Student: The starting design is a 63-residue minibinder against a non-specific serine/threonine protein kinase from Aculeata, possibly just one domain of it.

Target: MASPRLISKFQSLSPVPNLRNSLTPRSFKTNNNYVKSPENKNRLSPFNVNTPNRKEILLNGLPNKQRTVLGSGGFGTVYKALYKGNQVAAKILKKSKNSDNTINSEKHAYFLRHANIVNILSIEEGAALSLITMELCGITLQDQLEKKCLDRKERINIWRDIACALQFCHNAGVVHADVKPKNILIGNCGQPKLTDFGSSVLISNVHAEQTSHIMTSTPGYAAPEVLCGIIPSPAADIYSLGILAWQILSRKIPFEGLHVHTIIYLSVKGKRPSDEDLDDEFQGQYKSLYREMWSQKMTARPVASKVIYMLDILMNK

Starting design: MKIKITIIPDEDDDEGEDGFTVEELQELLQEAIDNDDDEQVERLFYLMSSRGLNRFRYEFDPD

How does it sit?

Tutor: All structures and outcomes here are model predictions, with no binding measured. The binder spans two patches. Its Phe20, Leu28 and second helix cover the target's Leu6 and Phe10. That helix and both strands also meet the target's His259 to Lys269, where binder Ile5, Ile33 and Val41 surround Tyr265, and binder Asp36 and Asp38 pair with Lys269.

Student: What does E24D do in the binder's first helix?

Tutor: Predicted binding is essentially unchanged. The shorter acid still rests against the target's Leu6, so the extra length seems dispensable. The starting design remains the running best.

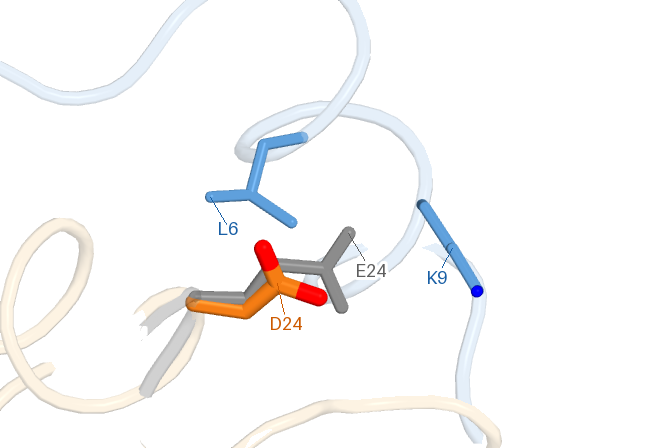
E24D beside target Leu6 and Lys9, with the old side chain gray, the new one orange and target residues blue. The close-ups each come from a single predicted structure, whose polar contacts are dashed; the description keeps to bonds found in a majority of the models.

Student: And Q40Y, in the second helix?

Tutor: It is predicted to be tolerated, without gain, and is not kept. Tyrosine lies against the target's Phe10 as glutamine does, while binder Glu31 loses touch with target Ile7.

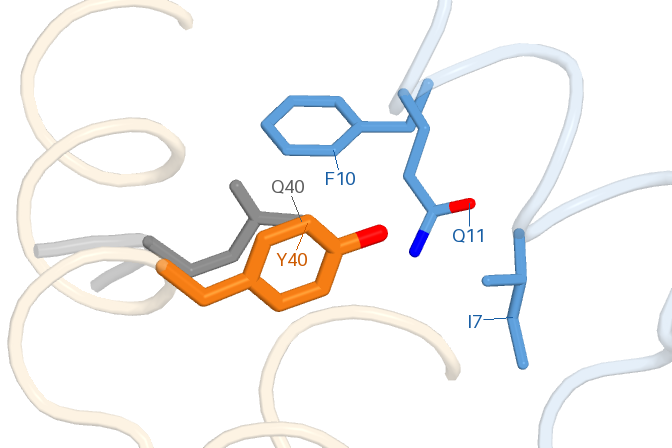
Q40Y with target Ile7, Phe10 and Gln11.

Student: What about L47F, further along that helix?

Tutor: This mutation is predicted to improve binding, giving a new running best. Both side chains meet the target's Phe10, but a broad aromatic ring may cover it better. Binder Glu42 also reaches target Leu258, and binder Tyr46 gains a hydrogen bond to the target's Gly257 backbone.

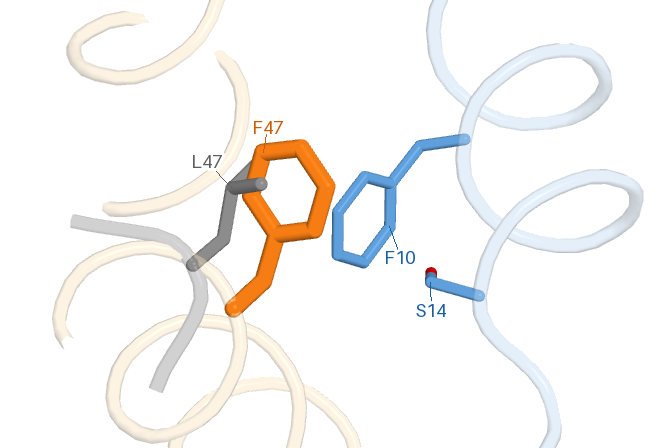
L47F with target Phe10 and Ser14.

Student: Next, P62E, near the binder's C-terminus?

Tutor: It is computed to be unfavorable and is dropped. Neither residue touches the target steadily, so direct contacts don't explain it. Elsewhere, binder Ile3 leaves target Tyr265, perhaps because the strand end is looser without proline.

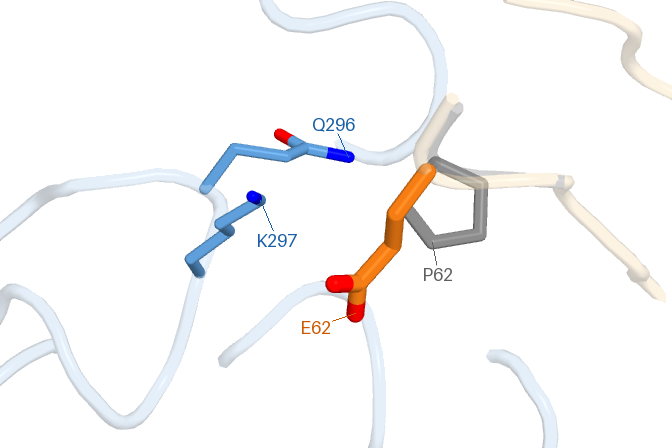
P62E near target Gln296 and Lys297, with the old binder laid onto the new pose.

Student: How does F20E+E24M+F45S fare?

Tutor: This candidate is far less likely to bind, by the model, which cannot place it reliably. In the running best, Phe20 nestles among target Leu6, Lys9, Phe10 and Leu13, Glu24 touches Leu6, and Phe45 covers target His259, His261 and Thr262. Stripping a ring from each patch is a plausible cause, though the mutations cannot be separated.

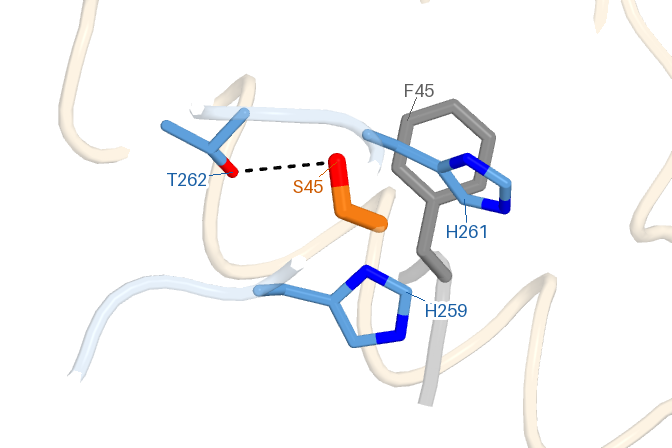
F45S with target His259, His261 and Thr262.

Student: And I3T+L28Y+Y46F?

Tutor: Together they are predicted to be severely damaging. Thr3 keeps the target's Tyr265 but gives up Val268 and Lys269. Tyr28 retains leucine's partners and adds a hydrogen bond to the target's Leu6 backbone. Phe46 lacks the hydroxyl that bonds to target Gly257, and reaches target Val16, Asn18 and Leu19. The new contacts apparently don't offset the losses, and the running best stands.

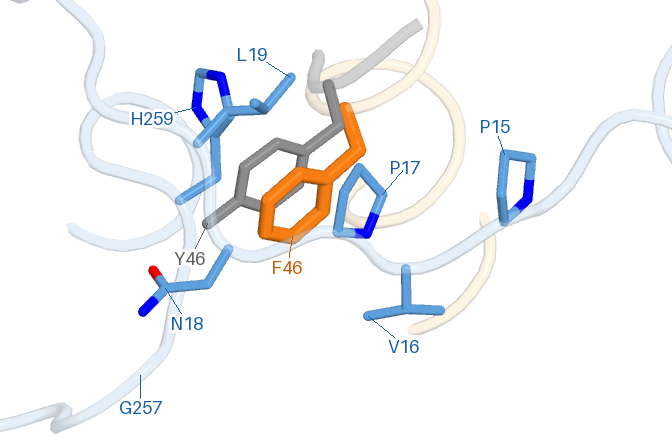
Y46F with target Pro15 to Leu19, Gly257 and His259.

Student: What of M1V, at the binder's N-terminus?

Tutor: The prediction hardly moves, so methionine stays. It only grazes the target's Val268 and Gln296, and valine grazes Val268, leaving little at stake.

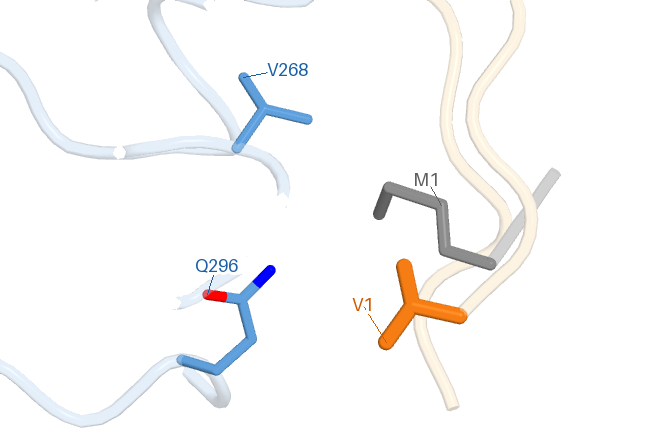
M1V with target Val268 and Gln296.

Student: And I33V, in the first helix?

Tutor: It is computed to be neutral and is set aside. Valine, a carbon smaller, still meets the target's Tyr265. Binder Tyr58 gains contact with that ring while Ile3 loses it, which looks like an even trade.

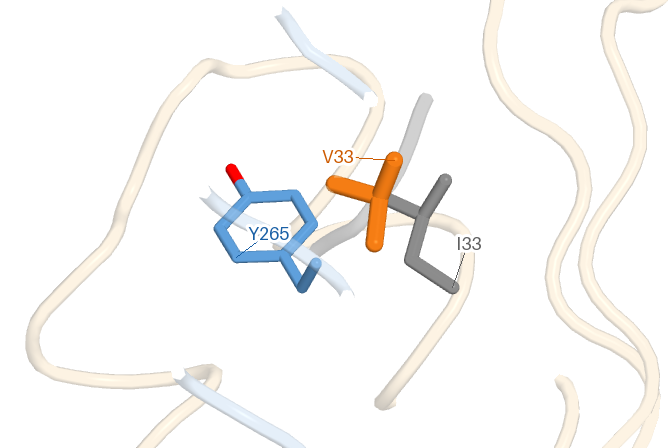
I33V with target Tyr265.

Student: What happens with I5M+L28W+N54S?

Tutor: The combination is predicted to diminish binding sharply and is discarded. Met5 keeps the contact with target Tyr265, and Ser54 keeps the backbone hydrogen bond to target His261. Trp28, however, touches only Leu6, losing the target's Ile7 and Phe10, and the pose shifts. Tryptophan may be too bulky, though it isn't tested alone.

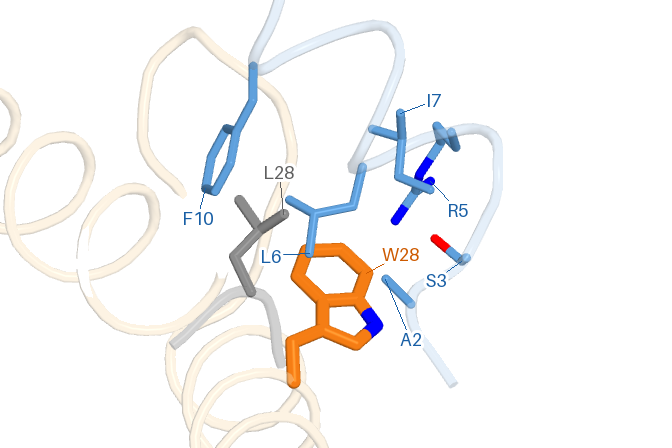
L28W with target Ala2, Ser3, Arg5, Leu6, Ile7 and Phe10.

Student: How about I3L+L28T+Y46F?

Tutor: These are predicted to impair binding and are not kept. Leu3 loses target Lys269, and Phe46 again loses the bond to target Gly257. Small, polar Thr28 trades the target's Ile7 and Phe10 for Ala2 and a hydrogen bond to the Ser3 backbone. Binder Phe20 also leaves target Phe10 and Leu13, suggesting poorer hydrophobic coverage, though no single mutation can be blamed.

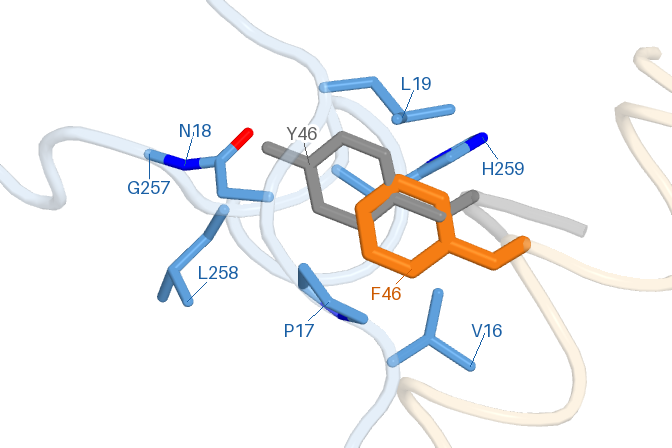
Y46F with target Val16 to Leu19 and Gly257 to His259.

Student: What does E24D do now that Phe47 is present?

Tutor: Again it makes no real difference to predicted binding. Either acid touches the target's Leu6, and the running best keeps Glu24.

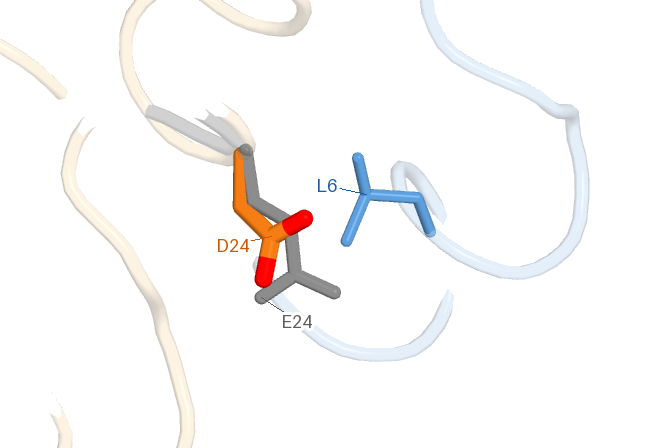
E24D with target Leu6.

Student: And E31Q+D36E+R43K?

Tutor: The set is computed to be unfavorable and is dropped. Gln31 keeps target Ala2 but loses Ile7, and Lys43 meets target Phe10 as arginine does. Glu36 no longer makes aspartate's salt bridge to target Lys269, despite carrying the same charge. Each swap is conservative, and which one matters is unresolved.

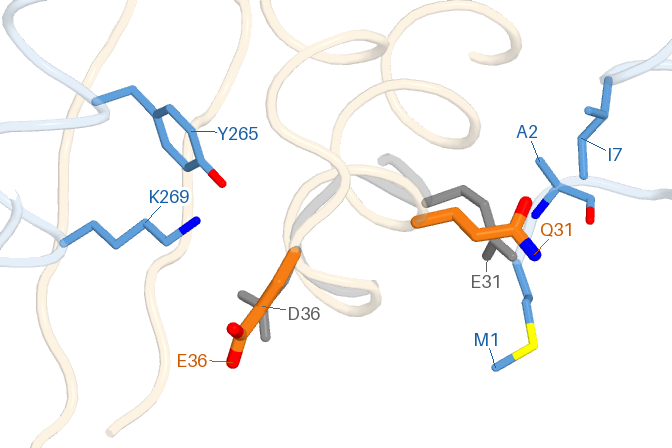
E31Q and D36E with target Met1, Ala2, Ile7, Tyr265 and Lys269.

Student: What about E24D+I33V+F60L?

Tutor: This candidate is predicted to boost binding, and all three mutations enter the running best. Asp24 and Val33 keep their target partners, Leu6 and Tyr265. Leu60, on the second strand, meets target Cys228 and Val268 as phenylalanine does. Since E24D and I33V are each neutral alone, leucine may fit that nonpolar spot better, or the mutations may cooperate. Binder Asp38 and Tyr58 also gain packing against target Tyr265.

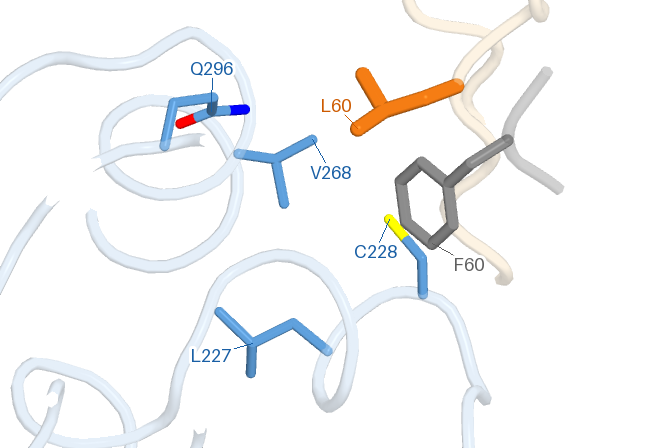
F60L with target Leu227, Cys228, Val268 and Gln296.

Student: And I3F, on the first strand?

Tutor: With it the design is less likely to bind, by the model, so isoleucine stays. The ring reaches the same target residues, Tyr265, Val268 and Lys269. But binder Tyr58 loses Tyr265 and its hydrogen bond to the target's His261 backbone, so the added bulk may disturb the neighboring strand.

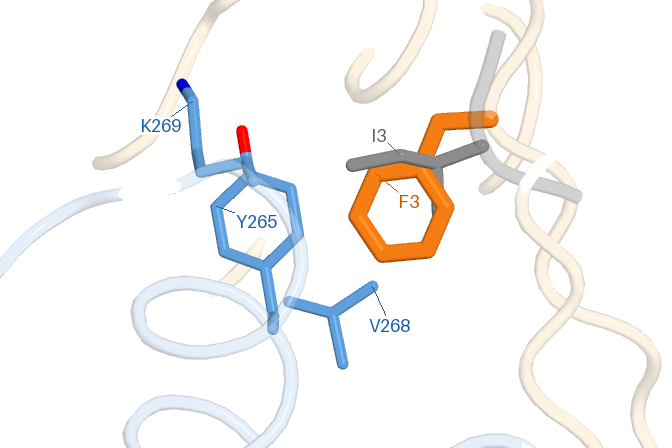
I3F with target Tyr265, Val268 and Lys269.

Student: How does L28I fare?

Tutor: Predicted binding holds level, and leucine is retained. Isoleucine loses the target's Ile7 but keeps Leu6 and Phe10, which may be the partners that matter.

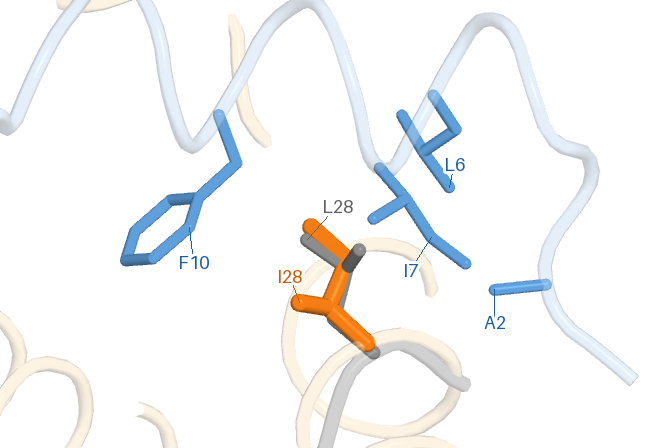
L28I with target Ala2, Leu6, Ile7 and Phe10.

Student: And V41Q, in the second helix?

Tutor: It is predicted to be highly damaging and is discarded. Valine sits against the target's Tyr265, whereas glutamine leaves no dependable pose. A longer, polar side chain probably suits this tight, nonpolar spot poorly.

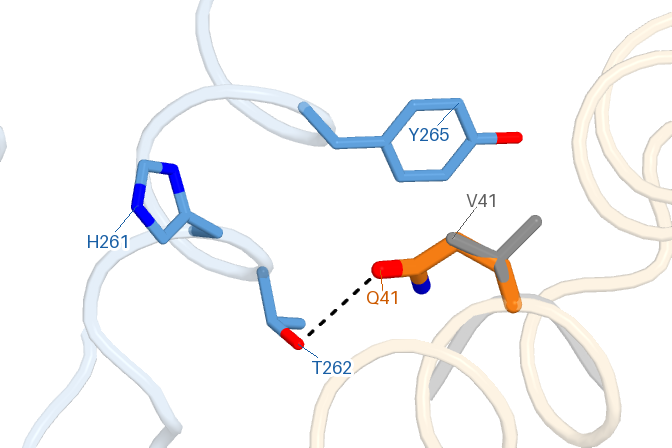
V41Q with target His261, Thr262 and Tyr265.

Student: What does D36W do in the loop between the helices?

Tutor: It is predicted to be tolerated, with no advantage, so aspartate stays. Tryptophan gives up the salt bridge to target Lys269 but lies against that lysine and Tyr265, and the packing may compensate.

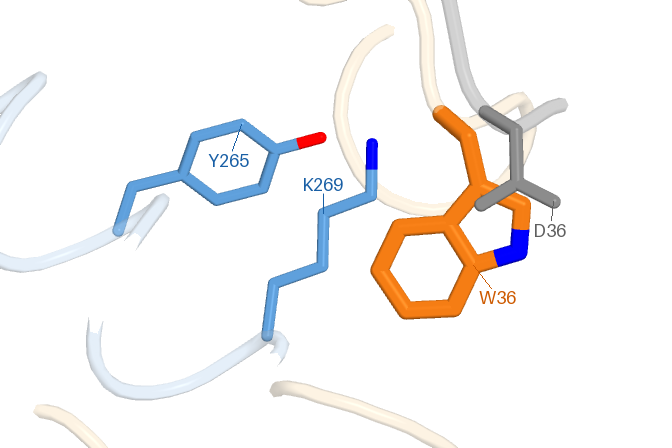
D36W with target Tyr265 and Lys269.

Student: Which design comes out best overall?

Tutor: The one carrying E24D+I33V+L47F+F60L. Its interface is modelled with confidence, and it is far more likely to bind than the start, by the model.

Final design: MKIKITIIPDEDDDEGEDGFTVEDLQELLQEAVDNDDDEQVERLFYFMSSRGLNRFRYELDPD

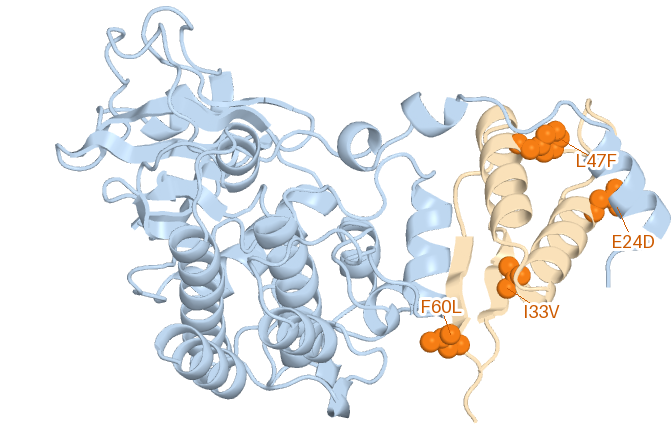
The whole final complex, with the target pale blue, the binder pale orange and the side chains that differ from the start as orange spheres.

Student: So what does this target want from a binder?

Tutor: The predictions favor well-fitted hydrophobic coverage of both patches. Around the target's Leu6, Phe10 and Leu13, that means phenylalanine at binder position 47, with Phe20 retained and leucine or isoleucine at 28. Around the target's Tyr265 and Val268, they favor compact aliphatic side chains: Ile3, Val41, valine or isoleucine at 33, and probably Leu60. Binder Phe45, Tyr46 and Tyr58 supply rings and hydrogen bonds near target His259 and His261, and Asp38 pairs with target Lys269, though none is tested alone.

Binder positions 1, 24, 36 and 40 allow some variation. The predictions argue against glutamine at 41, phenylalanine at 3 and glutamate in place of Pro62. Less certainly, since the evidence comes from combined mutations, they disfavor removing the rings at 20 and 45, removing Tyr46's hydroxyl, or putting a bulky or polar residue at 28.